Engineer: How does a small helical binder fit a surface where oily side chains lie among acidic and basic ones? It has to cover nonpolar groups without leaving charges stranded. The target is an Fe-S oxidoreductase from Nitrospirota, and the binder is an 84-residue minibinder.

Target sequence: MNRIIKKYSTFLEKSSSTFGAATKKNGVKCKRGCNECCTVGFFDITLLDAIHLRSALKKVPAEVRKRVIARANEQLDILEKKKAFSRKDPLLKTLPSIDAISRRSAKMSCPALENGICMVYEMRPHICRIFGPTIRGPRRSVQLEGCGYFKKDIPEADYPIFDHYTEEKKLQKAMFVKAGRKRIREVDTIIPAALTLDLKKWL

Starting binder: SRERFVRELRALQDSPSFRAFFQQNPASRDRFLALLAAFAAADDPDADGLVDGLHRAVDPEKNPFLRFRLKDTILRIEDRYRDE

In silico complex, binder last:
Amino acid sequence: MNRIIKKYSTFLEKSSSTFGAATKKNGVKCKRGCNECCTVGFFDITLLDAIHLRSALKKVPAEVRKRVIARANEQLDILEKKKAFSRKDPLLKTLPSIDAISRRSAKMSCPALENGICMVYEMRPHICRIFGPTIRGPRRSVQLEGCGYFKKDIPEADYPIFDHYTEEKKLQKAMFVKAGRKRIREVDTIIPAALTLDLKKWL
Amino acid sequence: SRERFVRELRALQDSPSFRAFFQQNPASRDRFLALLAAFAAADDPDADGLVDGLHRAVDPEKNPFLRFRLKDTILRIEDRYRDE
């Protein structure tokens, strides 16, 4: 478990470096203190992302951690009232379940955002590191437009190549194999759940 | 298989987000379905070209969070297809 989490942390740092170089080269202000993507809704994150974020939360000062968890619980209460999420079944196992939470969480602020600053910035899930820029897949010219702050005047050659899914899938597979699973599960959750629940119980 | 890939992509019409999007953008739905039909009938199918076209069909979604989700859903289905 710890070895897989360390490898994933290294992967996330590499992803941040790749995307940070692209944003810096092109004058994009996607850095600590920007919060545009923190207020648009709850991205689904992989179970690996969630376990990594939870494990890294210990490194945040205790008073900050308590406030973040309190906000996350309030947001989970709202989502449960809307029947969009359940702490008793926190994994999003199907595309319809991901779709439902996406629609019900639109414009909800991330619980880690405090006074305009992400309090877990160094431990951000993968999507939080790559949502800003337009990206290319390794095999295609298809582009994903993120938050819209990555200017459309940027040359396509400068778009980050999005090959991170291959490495992330490899580490997720290793995590499930280590947990004794015969089949690899493509399951997600949301950031408020990752901050509040012991999601290793659902491996 | 190509048949399963096309079937999963066609089924997106019934998802809440795609249904809502297509209701407001009927030309996008027509383009989406035409691309799937052409891919299904092709002698030499081009999956990269299909996904590129499906993503462009979704571009009219004005909310960048929802647009990203629609596009990422297509990519997840493609990823399963290529893993087969």
């Amino acid at each position: 478990m710890n070895r897989i989490i360390k490898k994933y942390s290294t992967f996330l740092e590499k992803s941040s470096s790749t995307f940070g170089a692209a944003t810096k080269k092109n004058g994009v202000k996607c850095k600590r203190g920007c919060n545009e993507c923190c207020t648009v809704g709850f991205f689904d994150i992989t179970l690996l992302d969630a376990i990594h974020l939870r494990s890294a939360l210990k490194k945040v000062p205790a008073e900050v951690r308590k406030r973040v968890i309190a906000r996350a619980n309030e947001q989970l209460d709202i989502l449960e009232k809307k029947k969009a999420f359940s702490r008793k079944d926190p994994l999003l196992k199907t595309l319809p379940s991901i779709d439902a939470i996406s629609r019900r969480s639109a414009k909800m602020s991330c619980p880690a955002l405090e006074n305009g600053i992400c309090m877990v910035y160094e431990m951000r899930p993968h999507i939080c590191r790559i949502f800003g820029p337009t990206i290319r897949g390794p095999r295609r010219s298809v582009q994903l437009e993120g938050c819209g702050y990555f200017k459309k005047d940027i040359p396509e050659a400068d778009y980050p190549i999005f090959d991170h899914y291959t490495e992330e899938k490899k580490l997720q597979k290793a995590m499930f194999v280590k947990a004794g699973r015969k089949r690899i599960r493509e399951v997600d959750t949301i950031i408020p759940a990752a901050l509040t629940l012991d999601l290793k119980k659902w491996l | 298989s190509r048949e399963r890939f096309v079937r999963e992509l066609r089924a997106l019409q019934d998802s809440p987000s795609f249904r809502a999007f297509f209701q407001q953008n009927p030309a996008s739905r027509d383009r989406f379905l035409a691309l799937l039909a052409a891919f299904a009938a092709a002698d030499d199918p081009d999956a990269d070209g299909l996904v590129d076209g499906l993503h462009r069909a979704v571009d009219p979604e004005k909310n960048p969070f929802l647009r990203f989700r629609l596009k990422d859903t297509i990519l997840r289905i493609e990823d399963r297809y290529r893993d087969e």

Analyst: Every structure and outcome here is computed, and none rests on a binding measurement. Mutations are always in the binder, and each design is compared with the working design, the best up to that point.

Engineer: Binder L75, in helix 5, rests against target L144. What does L75G do?

Analyst: It is predicted to bind worse, so leucine stays. No reliable pose emerges, but glycine probably sacrifices both nonpolar contact and helix stability.

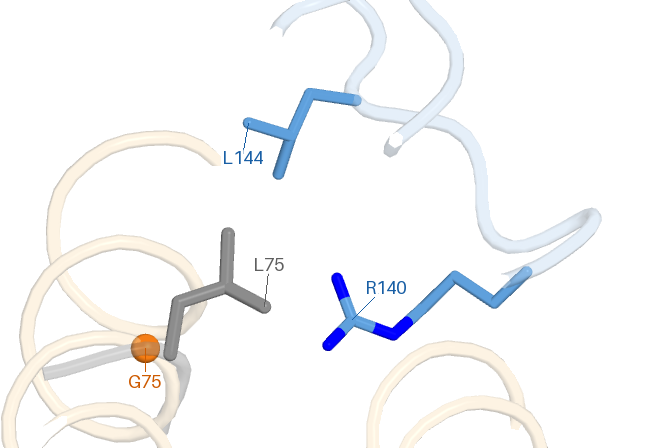
L75G overlaid on the earlier pose, with the old side chain gray, the new residue orange, and target R140 and L144 blue. These views use one predicted model apiece and draw its polar contacts as dashes; the description keeps to bonds found in a majority of the models.

Engineer: What about R69K, L75V and R82W? R69 pairs with target D44, L75 meets target L144, and R82 lies against target R139, with R140's like charge also nearby.

Analyst: Predicted binding is weaker, and none is kept. Without a dependable pose, the three effects remain unresolved.

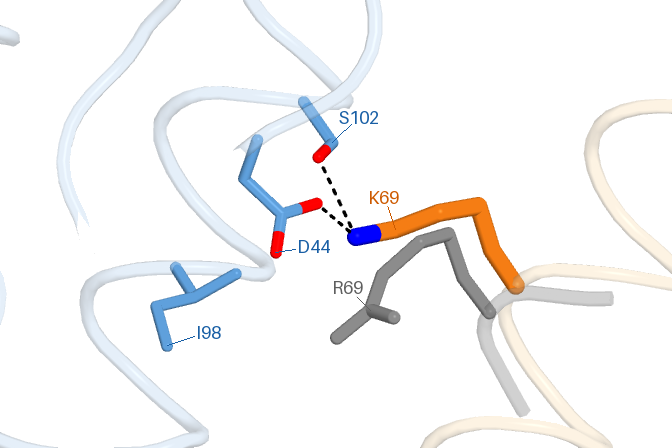
R69K with target D44, I98 and S102.

Engineer: And F65Y, F68L and L75R? F65 covers target V40, G41, F42, F43 and S102. F68 sits on target I127, F131 and L144, sharing the last with L75.

Analyst: The set is expected to reduce affinity sharply and is dropped. Its placement is uncertain. Losing a ring or putting charge beside the nonpolar patch could be responsible.

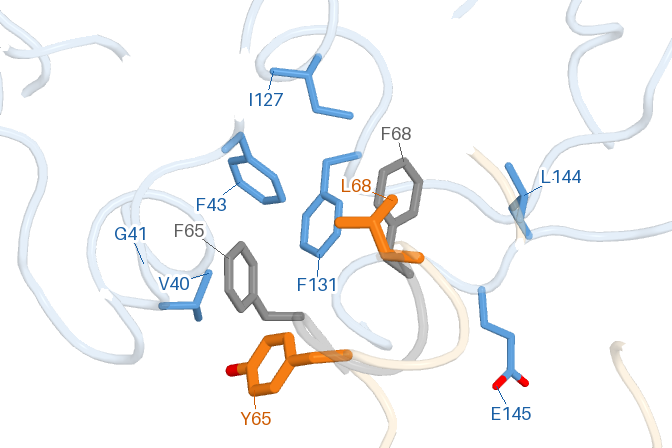
F65Y and F68L overlaid on the earlier pose, near target V40, F43, I127, F131 and L144.

Engineer: Suppose F65Y comes with S15I and D52Q instead. S15 only grazes target D99, and D52 grazes target S141 and V142.

Analyst: This is predicted to bind better and becomes the working design. I15 contacts target P96 and D99, binder P16 gains target R103, and Q52 remains peripheral. Y65 meets target V40, F42, F43 and A106, hydrogen bonding to S105 and the F42 backbone. Added packing may help, but no single mutation can take the credit.

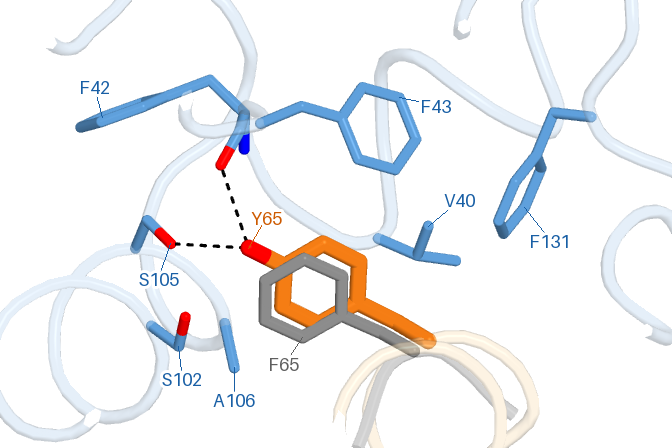
F65Y with target V40, F42, F43, S105 and A106.

Engineer: Binder T73 touches target L95. How does T73E fare?

Analyst: It is predicted to be highly damaging and is discarded. There is no trustworthy pose, though a carboxylate beside leucine would plausibly lose water without gaining a partner.

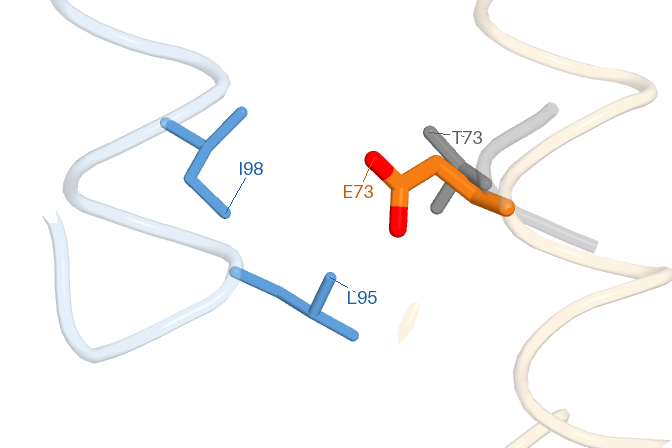
T73E with target L95 and I98.

Engineer: Take I15Q, R67F and F68Y. I15 contacts target P96 and D99, R67 pairs with target E145, and F68 covers target I127, F131 and L144.

Analyst: Predicted binding is much weaker, so the working design stands. The pose is unresolved. Lost packing, a lost salt bridge or a buried hydroxyl could each contribute.

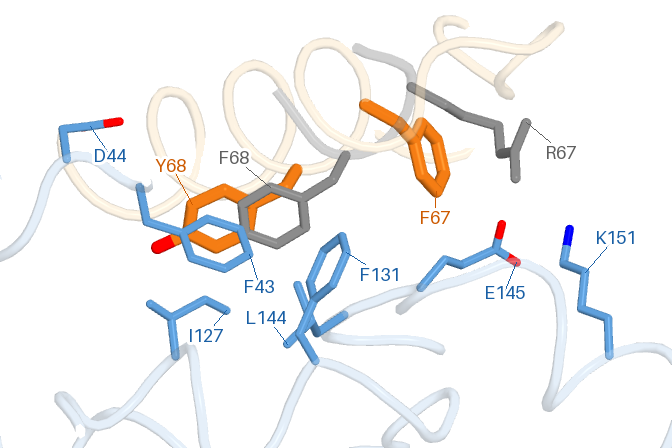
F68Y and R67F with target I127, F131, L144 and E145.

Engineer: Binder K71 only brushes target L144. What follows from K71L?

Analyst: It is predicted to destabilize the complex, and lysine stays. Leucine does settle against L144, but the pose shifts. Binder D72 gains a hydrogen bond to target Y165, while binder Y65 loses its bond to target F42, R69 its packing against target S102, and R76 its salt bridge to target D44. Those losses seem to outweigh the gains.

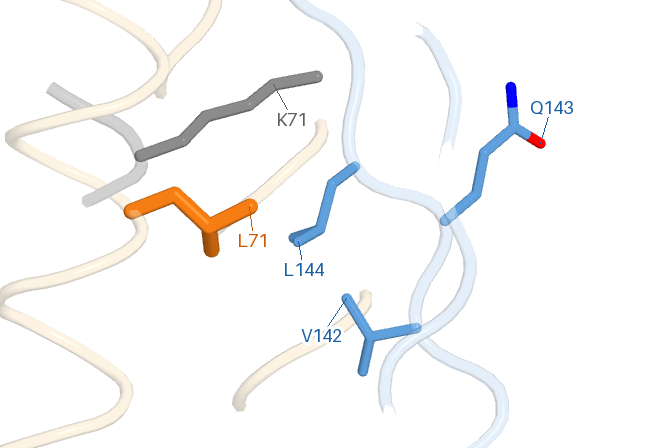
K71L with target V142, Q143 and L144.

Engineer: Back at the threonine beside target L95, what about T73Y?

Analyst: It is expected to enhance affinity greatly and joins the working design. Tyrosine keeps L95 and reaches target D99, both lying against it and hydrogen bonding to it. The ring and hydroxyl apparently suit this mixed surface, even though binder R69 loses its salt bridge to target D44 and hydrogen bond to S102.

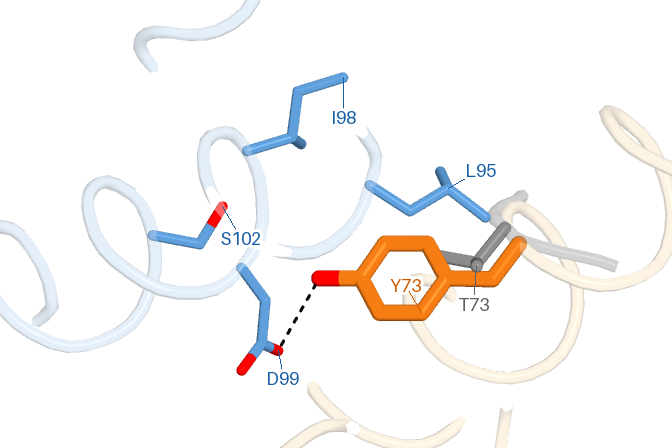
T73Y with target L95, I98, D99 and S102.

Engineer: Binder I15, in a loop, now touches target L95 and D99. What does I15F do?

Analyst: That design is predicted to bind far worse, so isoleucine remains. Phenylalanine keeps both contacts and adds target P96, and further contacts appear elsewhere. They do not explain the result.

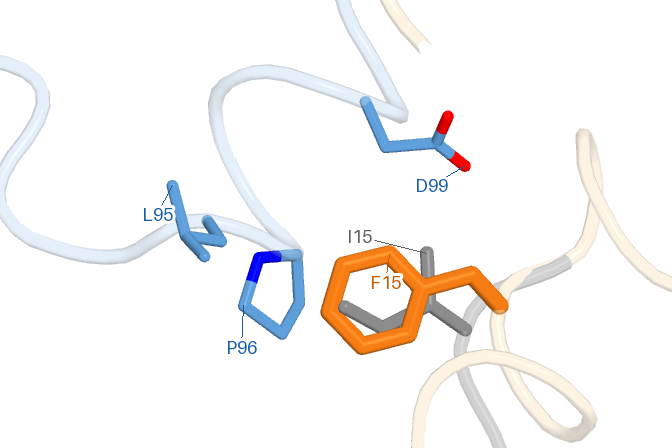
I15F with target L95, P96 and D99.

Engineer: Binder R76 forms salt bridges with target D44 and D188. And R76E?

Analyst: It is predicted to destabilize the complex severely and is left behind. No pose is convincing, but repulsion from the two aspartates is a likely cause.

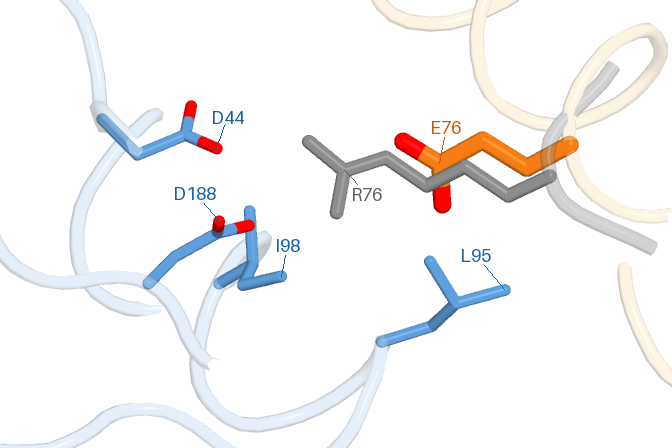
R76E with target D44, L95, I98 and D188.

Engineer: Consider I15V, Q52L and D72E. I15 meets target L95 and D99, Q52 skims target R140 and S141, and D72 has no steady partner.

Analyst: Together they are expected to reduce affinity greatly, and none carries forward. With no reliable structure, the cause stays open.

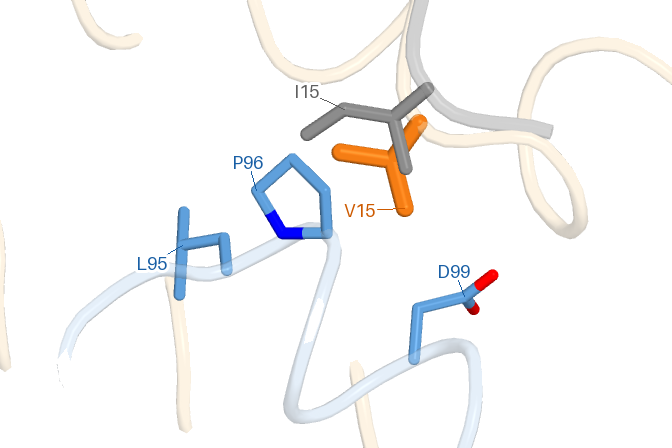
I15V with target L95, P96 and D99.

Engineer: What of Q52D, Y73F and D79E? Q52 is peripheral, and Y73 spans target L95 and D99. D79 bonds to target Y165 and K169, near E186.

Analyst: Predicted binding is far weaker, and the set is rejected. D52 makes little contact. F73 touches target L95, I98 and D99 without the hydrogen bond, and E79 retains only packing against target Y165. Binder S17 also loses its backbone bond to D99. Lost polar interactions may matter, despite binder R69 regaining its own, but the hydroxyl's share is not isolated.

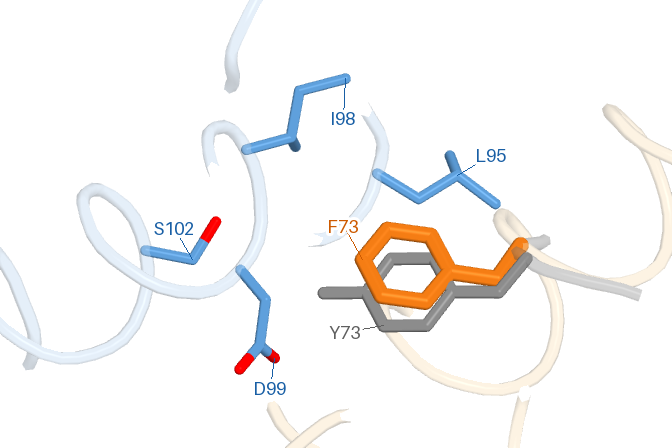
Y73F with target L95, I98, D99 and S102.

Engineer: Binder D59, in helix 4, sits near the like charge of target E145. How does D59Q compare?

Analyst: It is predicted to be advantageous and enters the working design. Glutamine hydrogen bonds to E145, probably replacing repulsion with attraction. Binder R82 loses its contact with target R139.

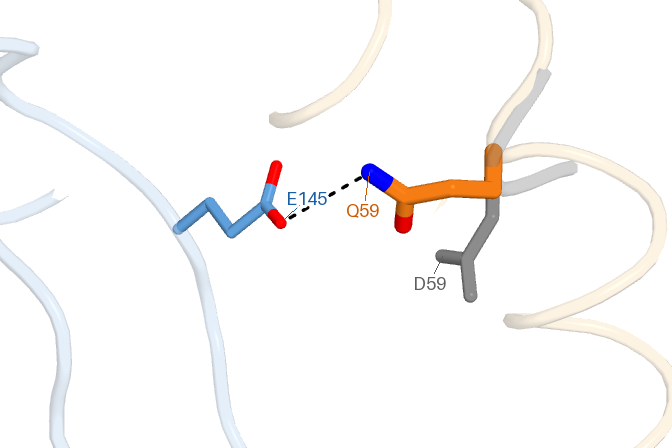
D59Q with target E145.

Engineer: Now Q59E, Y65F and Y73N. Q59 has that bond, Y65 currently rests on target V40 and F131, and Y73 spans target L95 and D99.

Analyst: The combination is predicted to bind much worse and is dropped. E59 restores negative charge beside target E145, and N73 keeps only L95. F65 adds target C37, F43, C147 and Y149. The charge and the lost D99 contact are plausible causes.

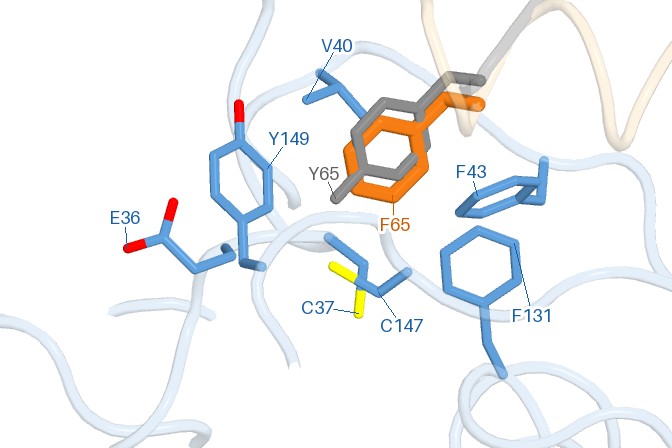
Y65F with target C37, V40, F43, F131, C147 and Y149.

Engineer: And Y65F alone, starting from the same contacts with target V40 and F131?

Analyst: It is predicted to be tolerated, with binding essentially unchanged, and the working design keeps tyrosine. Phenylalanine holds both contacts and adds target C37 and F43. The hydroxyl appears dispensable here, which points toward Q59E, Y73N or both in the previous design.

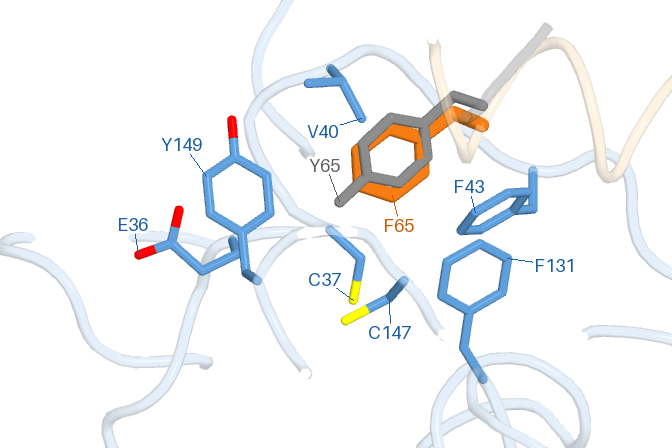
Y65F with target C37, V40, F43 and F131.

Engineer: What about P16Q, Y65L and D83Q? P16 leans on target R103, Y65 on target V40 and F131, and D83 pairs with target K169 near E186.

Analyst: They are predicted to be very damaging and are not kept. Q16 retains R103 and makes a backbone hydrogen bond with target D99, L65 touches target V40, F43 and F131, and Q83 hardly reaches K169. Losing proline's rigidity, the aromatic ring or that salt bridge could each matter.

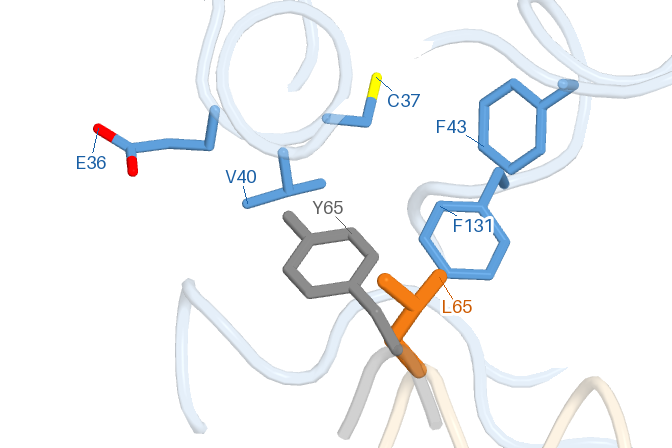
Y65L with target V40, F43 and F131.

Engineer: Binder Y73 still covers target L95 and bonds to D99. What does Y73T do?

Analyst: Predicted binding is much weaker, so tyrosine stays. Threonine scarcely reaches L95 and loses D99, and new contacts elsewhere apparently cannot compensate. This mirrors T73Y.

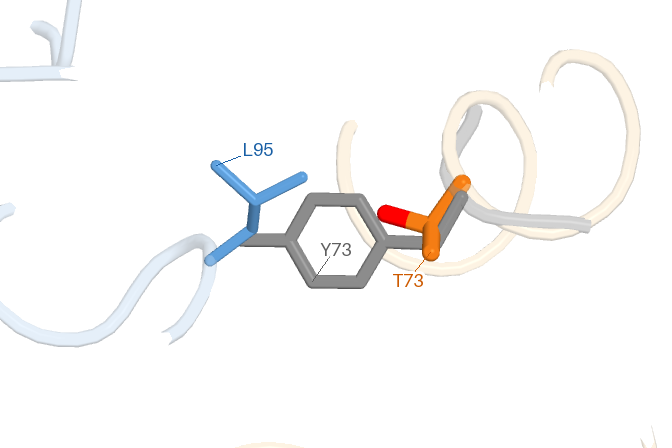
Y73T beside target L95, with the old binder overlaid on the new pose.

Engineer: Which design is best overall?

Analyst: The one carrying S15I, D52Q, D59Q, F65Y and T73Y. It is predicted to bind far better than the start, with a confidently modelled interface.

Final binder: SRERFVRELRALQDIPSFRAFFQQNPASRDRFLALLAAFAAADDPDADGLVQGLHRAVQPEKNPYLRFRLKDYILRIEDRYRDE

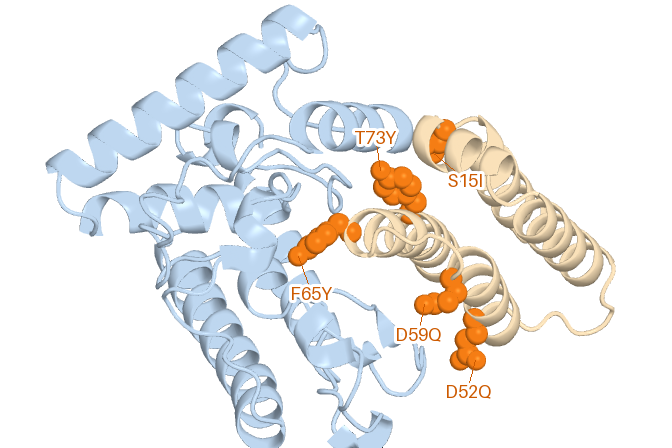
The final complex, with the target pale blue, the binder pale orange and side chains that differ from the start as orange spheres.

Engineer: What does this target want from a binder?

Analyst: The predictions favor an interface carried by binder helix 5. The clearest preferences are tyrosine at 73, spanning target L95 and D99, and arginine at 76, facing target D44 and D188. Leucine at 75 and phenylalanine at 68 cover the patch around target L144, although 68 changes only alongside other positions. Either phenylalanine or tyrosine serves at 65. Outside that helix, they favor neutral glutamine at 59 beside target E145, and isoleucine over phenylalanine at 15.

They argue against acidic side chains at binder positions 59, 73 and 76, glycine at 75 and leucine at 71. Extra contact alone is a poor guide, since a side chain can touch more of the target while predicted binding weakens.